Engineer: The target is a DUF5980 family protein from Actinomycetes.

Target sequence: MRLALGLTIGLALALFSGPPAAAAGGATSATYDAAPVTWKLLDYQQAICVDTRYGRSTYFLIVIQGSWSAPIEVTARELPAGSTAGTPHAFIPPGSNDDHNVLTLVPVVVPPTPIGVYGAVLWASDAVETQTVPITIRVQERCP

Starting minibinder: DFGYLQPILYKILEENGVDVKKLTEKDTNMLIRLIIKLANNPDLVFESYEELLQHVVIEYKRKKAAGEDDDQ

Here is the predicted structure of the unmutated complex.
């Protein structure tokens, strides 16, 4: 129970049962659990207007910054019911950006849809890290 | 799918006298927002990414010349 038992089991207890020690990875320790995130899907607050009677075909821009070691899959999700998002070359290989941003378009088709404001997302994943940013689809009788 | 926009954008910028190595974060964001604006414009039809990006670069240079981001 004292120091000898505490050195072996107490190190584990100190890491899990109290505030983290000053050493890296204390009791909230994710030090062993996750690699640092090295890439970011950027949010440009993209929005479109869609005529409720006709729907719309359009593009949203994917912007990815940083570096990655596995292909990043990109698409749009949580779109209004019946929508499609194109994913022809949906995987962005490592090294595609040469230290700049990757810029690629995601084609989206929104069918005739009830009037409303729909929150959707641009979605990117390298199978370990998944990021989303919001996009807005405003459905109304007449678009400006 | 015609691939990625950034190599084509940088080629067109260089062809139009813009040194891509000197682009600031503000300039890059302006270019990105112009791509979004023109790609989402239902009245504009482009046959290729190259045609879209040529219009982007034209508008970018117009905004720079109009003093919206005077970087002399």
């Amino acid at each position: 129970m004292r120091l000898a038992l505490g050195l072996t089991i107490g190190l584990a207890l100190a890491l899990f049962s109290g505030p983290p020690a000053a050493a890296a990875g204390g009791a909230t320790s994710a030090t062993y659990d996750a690699a640092p995130v090295t890439w970011k899907l950027l949010d440009y607050q993209q929005a479109i207007c869609v005529d409720t009677r006709y729907g719309r075909s359009t593009y949203f821009l994917i912007v990815i910054q940083g570096s990655w070691s596995a292909p990043i899959e990109v698409t749009a999700r949580e779109l209004p019911a019946g929508s499609t998002a194109g994913t022809p070359h949906a995987f962005i290989p490592p090294g595609s950006n040469d230290d700049h941003n990757v810029l690629t378009l995601v084609p989206v088709v929104v069918p005739p849809t009830p009037i409303g404001v729909y929150g959707a997302v641009l979605w990117a994943s390298d199978a370990v890290e998944t990021q989303t940013v919001p996009i807005t689809i405003r459905v109304q009788e007449r678009c400006p | 799918d015609f691939g990625y926009l950034q190599p084509i954008l940088y080629k067109i910028l260089e062809e139009n006298g813009v040194d891509v190595k000197k682009l600031t974060e503000k300039d890059t964001n302006m270019l990105i927002r112009l791509i979004i604006k023109l790609a989402n414009n239902p009245d504009l039809v482009f046959e290729s990414y190259e045609e879209l990006l040529q219009h982007v670069v034209i508008e970018y240079k117009r905004k720079k010349a109009a003093g919206e981001d005077d970087d002399q």

Analyst: All structures and outcomes here are computed predictions, and none has been tested by experiment.

Engineer: What consequence does p.Gln6Tyr, in the binder's first helix, have for binding?

Analyst: Predicted binding becomes much weaker. The glutamine hydrogen-bonds to the backbone of target Ser96 and Leu103 and rests against Val102 and Leu103. Tyrosine lies against target His100, Asn101 and Leu103 but makes neither bond, and the binder shifts. The site probably suits a slim polar side chain better than a ring.

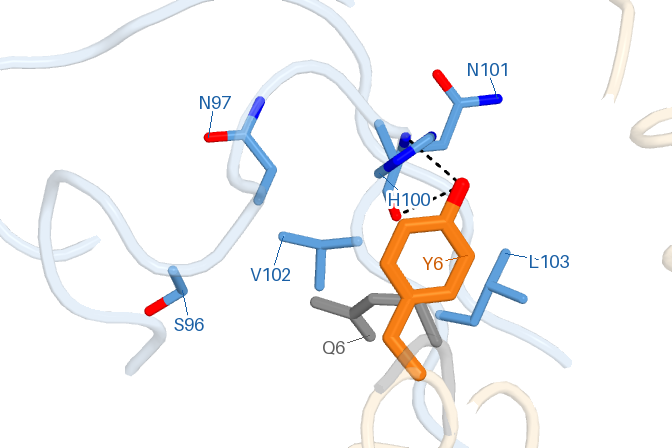
The p.Gln6Tyr site, with the old side chain gray, the new one orange and target residues, including Ser96, His100 and Leu103, blue. Only one of the repeated predictions is pictured each time, with dashes for its possible hydrogen bonds; the text follows the consensus of the predictions, so the two can differ.

Engineer: Should I prioritize p.Ile36Tyr, in the second helix?

Analyst: No, expected binding falls sharply. Isoleucine fits against target Tyr44, Gln46 and Leu61. Tyrosine keeps only Gln46 and adds a hydrogen bond to the backbone of target Ala47. Binder Gln6 also trades its backbone partners for target Asn101. The new contacts apparently cannot replace a compact hydrophobic fit.

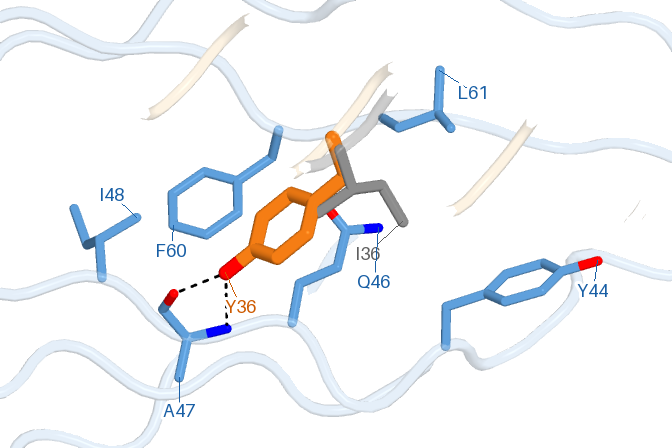
The p.Ile36Tyr site with target Tyr44, Gln46, Ala47 and Leu61.

Engineer: Does p.Asp1Ser show enhanced affinity over the working design?

Analyst: No, predicted affinity is comparable. Neither residue makes lasting contact with the target from this loop at the binder's tip, which may be why the charge is dispensable. The edit is not kept.

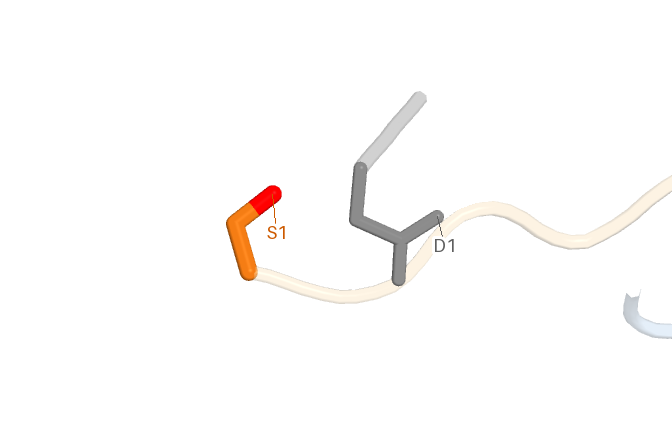
The p.Asp1Ser site, with the old binder overlaid on the new pose and no target residue near enough to draw.

Engineer: Suppose p.Arg33Met were present in the second helix. Would this be a poorer binder?

Analyst: Yes, a much poorer one in the prediction. Both side chains lean on target Tyr44. Elsewhere, binder Tyr10 leaves target His100, and binder Gln6 switches a hydrogen bond from target Ser96 to Asn101. Arginine's positive charge may suit the aromatic ring, but the contacts do not clearly explain so large a loss.

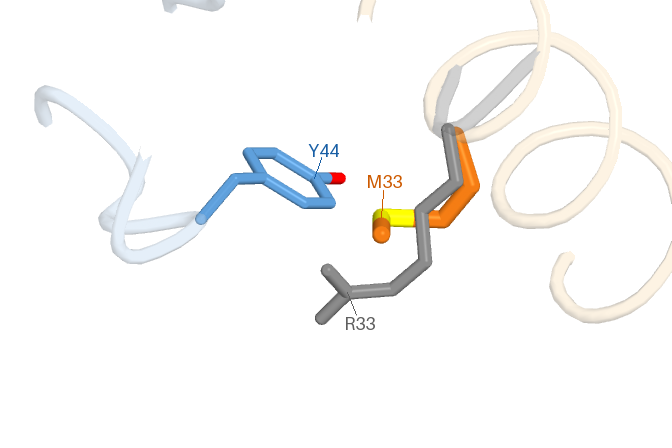
The p.Arg33Met site with target Tyr44.

Engineer: Does p.Leu9Asp, in the first helix, tighten or loosen the modelled complex?

Analyst: It loosens the modelled complex greatly. Leucine only grazes target Leu103, yet with aspartate the binder cannot be placed reliably, so its new contacts are unknown. A charge here may disrupt hydrophobic packing that supports the binder's helices.

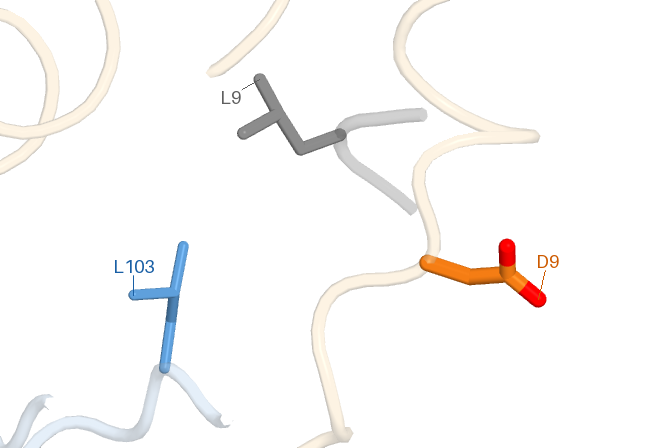
The p.Leu9Asp variant overlaid on the earlier design's pose, with target Leu103.

Engineer: Would ordering p.Gln6Ser give me a better binder than I have now?

Analyst: No, it is predicted to be worse. Serine hydrogen-bonds to the backbone of target Asn101 and Leu103, but gives up glutamine's bond to Ser96 and its packing against Val102 and Leu103. Retaining bonds to the backbone may be why it costs less than tyrosine.

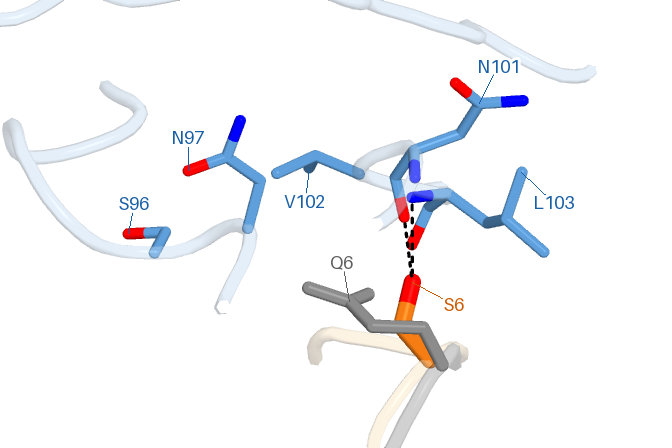
The p.Gln6Ser site with target Ser96, Asn101, Val102 and Leu103.

Engineer: What does p.Asn41Asp, in the loop after the second helix, do to binding?

Analyst: Predicted binding becomes stronger. Asparagine just brushes target Arg56, and aspartate has no persistent target contact. Nearby, binder Asn40 gains a hydrogen bond to the backbone of target Tyr59, and binder Phe46 settles against that tyrosine. Contacts from binder Tyr4 to target Thr104 and binder Asn40 to target Ile48 disappear. The benefit may come from repositioned neighbours or a longer-range attraction to target Arg56. This edit joins the working design.

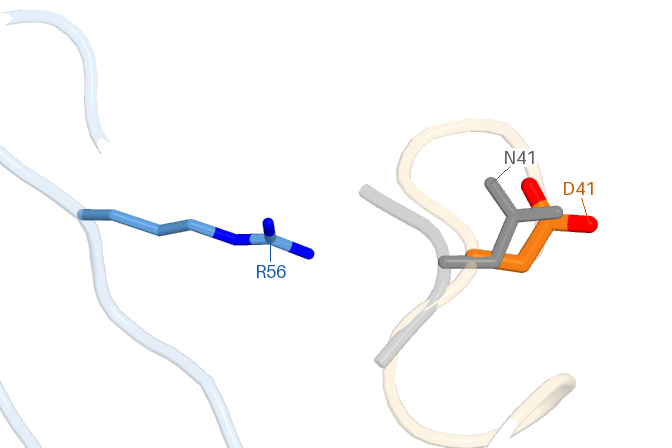
The p.Asn41Asp site with target Arg56.

Engineer: Is p.Gly3Ala, in the opening loop, worth prioritizing?

Analyst: Not particularly, as computed binding is about the same. Glycine's backbone hydrogen-bonds to target His89 and Thr104, while alanine keeps only the Thr104 bond. Binder Gln6 loses its bonds to target Ser96 and Leu103, but binder Phe2 gains packing against target Ile92 and Thr104, which may compensate.

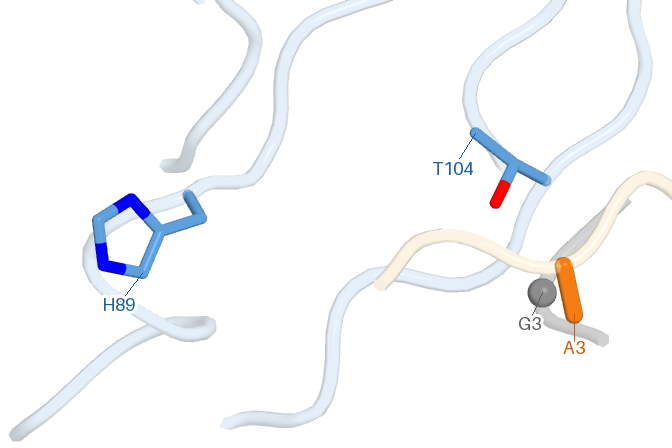
The p.Gly3Ala site with target His89 and Thr104.

Engineer: Does p.Gly3Val enhance affinity over the working design?

Analyst: No, modelled affinity is comparable. Valine also keeps the backbone bond to target Thr104 and loses the one to His89, with the same rearrangement around it. A position that touches the target through its backbone can plausibly tolerate several side chains. Glycine stays.

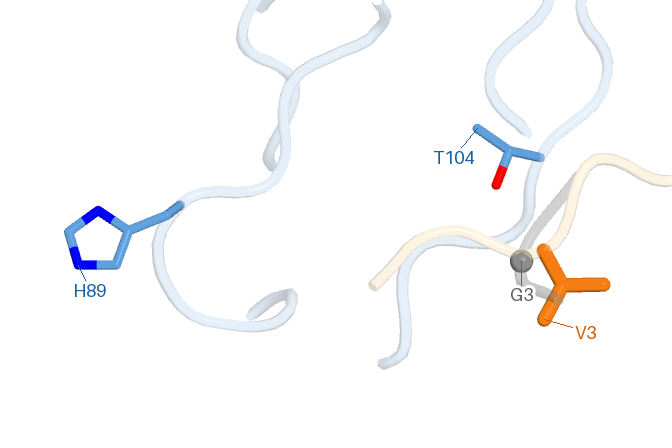
The p.Gly3Val site with target His89 and Thr104.

Engineer: Suppose the second helix carried p.Ile35Glu. Would binding suffer?

Analyst: Yes, it is predicted to suffer badly. Isoleucine rests on target Leu61. Glutamate still reaches that leucine and also touches and hydrogen-bonds to target Tyr59, but the binder moves and its Gln6 loses hold of target Ser96 and Val102. Placing a charge against a hydrophobic surface probably costs more than the new bond returns.

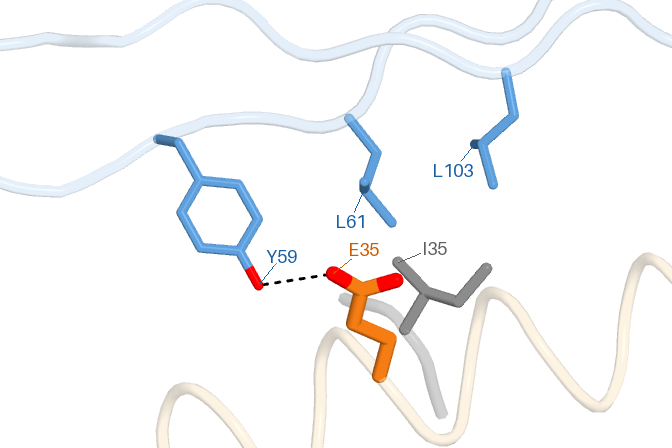
The p.Ile35Glu site with target Tyr59, Leu61 and Leu103.

Engineer: Does p.Leu5Phe, in the first helix, tighten or loosen the complex?

Analyst: The computed complex is far looser. Leucine sits against target Leu103, Thr104 and Leu105, and its backbone hydrogen-bonds to that of Leu103. Phenylalanine keeps those neighbours and adds target Leu61, but the backbone bond is gone. Binder Tyr4 and Tyr10 also lose target Ile92 and His100, respectively. The ring may be too bulky to let the backbones pair.

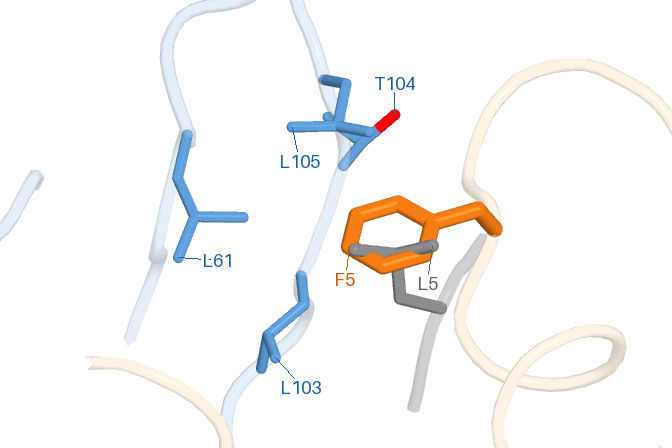
The p.Leu5Phe site with target Leu61, Leu103, Thr104 and Leu105.

Engineer: Would ordering p.Leu5Val get me a better binder?

Analyst: No, a worse one is expected. Valine preserves leucine's backbone bond and packing partners, but other contacts change, including the loss of binder Asn29's bond to target Tyr44 and binder Tyr10's contact with target His100. Together, the two steps suggest that leucine's size and shape seat the binder best on this strand.

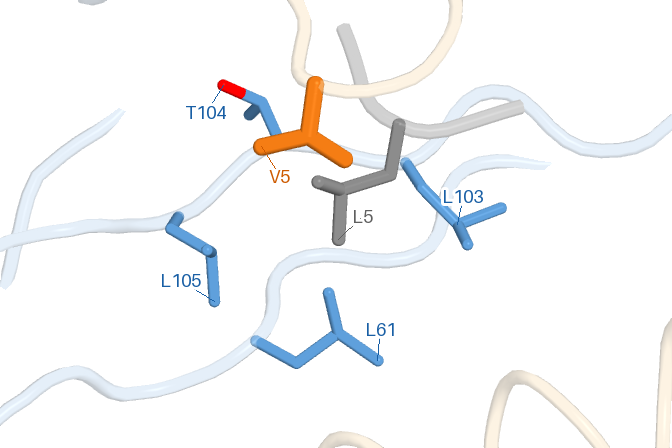
The p.Leu5Val site with target Leu61, Leu103, Thr104 and Leu105.

Engineer: What consequence does p.Asn29Phe have, in the second helix?

Analyst: Modelled binding becomes much weaker. Asparagine hydrogen-bonds to target Tyr44, whereas phenylalanine only lies against it. The binder shifts, and its Gln6 loses the bonds to target Ser96 and Leu103. A small polar partner for that tyrosine seems to help align the wider interface.

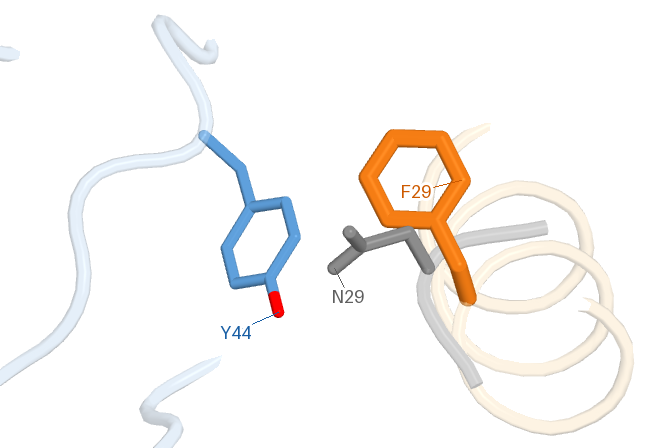
The p.Asn29Phe site with target Tyr44.

Engineer: Should I give priority to p.Leu52Tyr, in the third helix?

Analyst: No, predicted binding drops steeply. Leucine makes only glancing contact with target Leu105, and tyrosine finds no stable target partner. Binder Asn40 and Phe46 both lose target Tyr59. The effect looks indirect, perhaps because the larger side chain disturbs the binder's own packing.

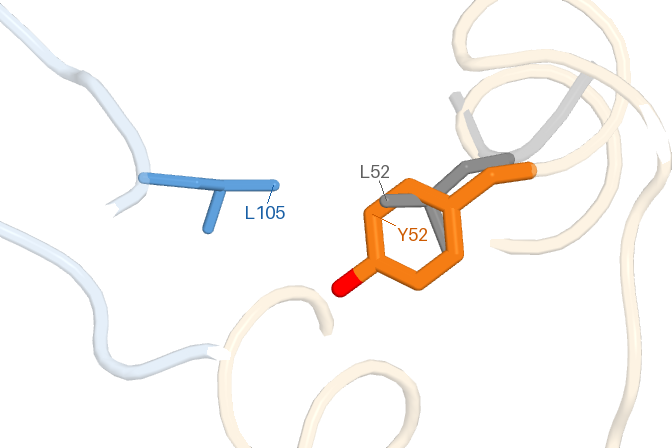
The p.Leu52Tyr site with target Leu105.

Engineer: Does p.Ile35Leu show higher affinity than the working design?

Analyst: No, computed affinity is diminished. Both residues rest on target Leu61, and binder Tyr4 even gains contact with target Pro93, so the contacts do not explain the decline. Isoleucine's branching may simply fit better.

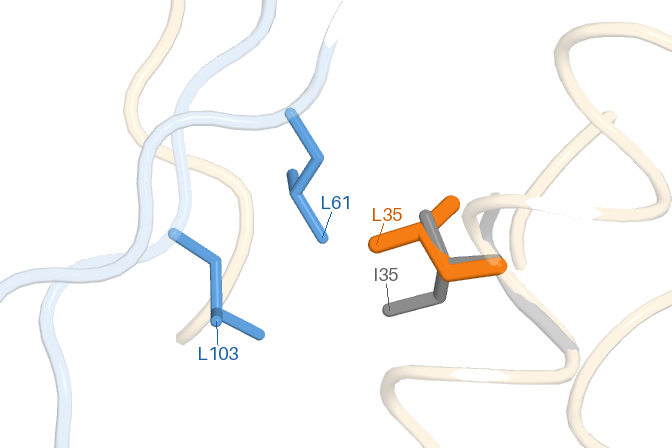
The p.Ile35Leu site with target Leu61 and Leu103.

Engineer: Suppose p.Asn40Gln were present, at the end of the second helix. Would the binder be poorer?

Analyst: No, it is predicted to be better. Both residues hydrogen-bond to target Arg56 through their own backbone and also bond to the backbone of target Tyr59. Glutamine gives up a bond to target Thr58, but gains one to Gln46 and packs against Ile48. Its extra methylene probably supplies the reach while preserving the amide chemistry. The working design takes this edit.

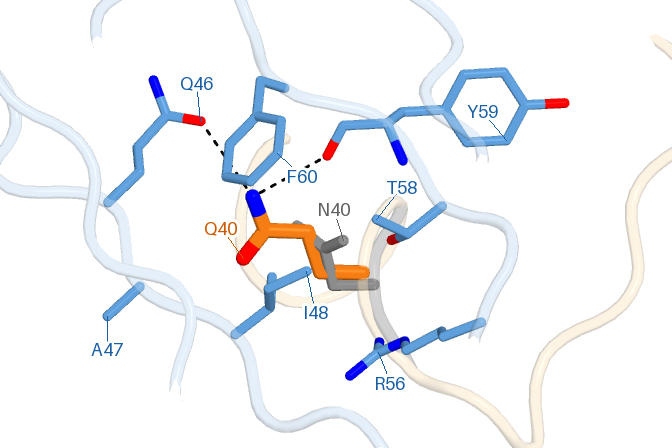
The p.Asn40Gln site with target Gln46, Ile48, Arg56, Thr58 and Tyr59.

Engineer: Does p.Phe2Thr, in the opening loop, tighten or loosen the complex?

Analyst: Neither, as the modelled complex is about as tight as before. Phenylalanine only skims target His89, and threonine makes no consistent contact, so the ring appears to contribute little. The edit is not carried forward.

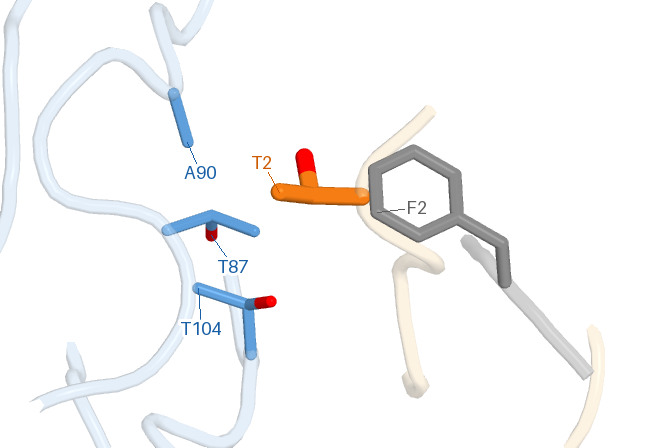
The p.Phe2Thr site, with the old binder overlaid on the new pose and target Thr87, Ala90 and Thr104.

Engineer: Which design comes out best overall?

Analyst: The one combining p.Asn41Asp and p.Asn40Gln. It is predicted to bind far better than the starting design, and its interface is modelled with confidence.

Its sequence is: DFGYLQPILYKILEENGVDVKKLTEKDTNMLIRLIIKLAQDPDLVFESYEELLQHVVIEYKRKKAAGEDDDQ

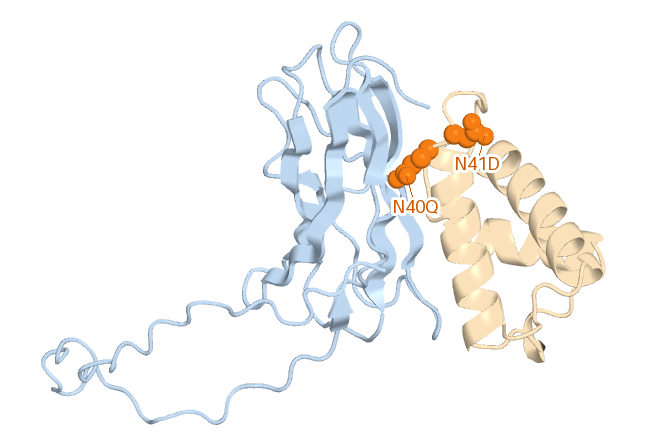
The whole final complex, with the target pale blue, the binder pale orange and the side chains that differ from the start as orange spheres.

Engineer: What does this target want from a binder?

Analyst: The predictions favor closely fitted aliphatic side chains on the target's strands, bordered by hydrogen bonds. Binder Leu5 pairs with the backbone of target Leu103 and covers Leu103 to Leu105. Binder Ile32, Ile35 and Ile36 together cover target Tyr44, Leu61, Val63 and Leu103. Around them, binder Tyr4, Tyr10, Phe46 and Tyr49 add aromatic packing, although no step tests those positions or Ile32.

At the polar sites, they favor amides of suitable length: binder Gln6 for the backbone of target Leu103, binder Asn29 for target Tyr44, and binder Gln40 for target Gln46 and the Tyr59 backbone. They also prefer arginine at binder position 33 and aspartate at 41, while positions 1 to 3 tolerate the edits tried.

They disfavor aromatic rings at binder positions 5, 6, 29 and 36, shorter side chains at 5 and 6, and glutamate or even leucine at 35. Binder Leu9 and Leu52 also look best retained, despite making so little contact with the target.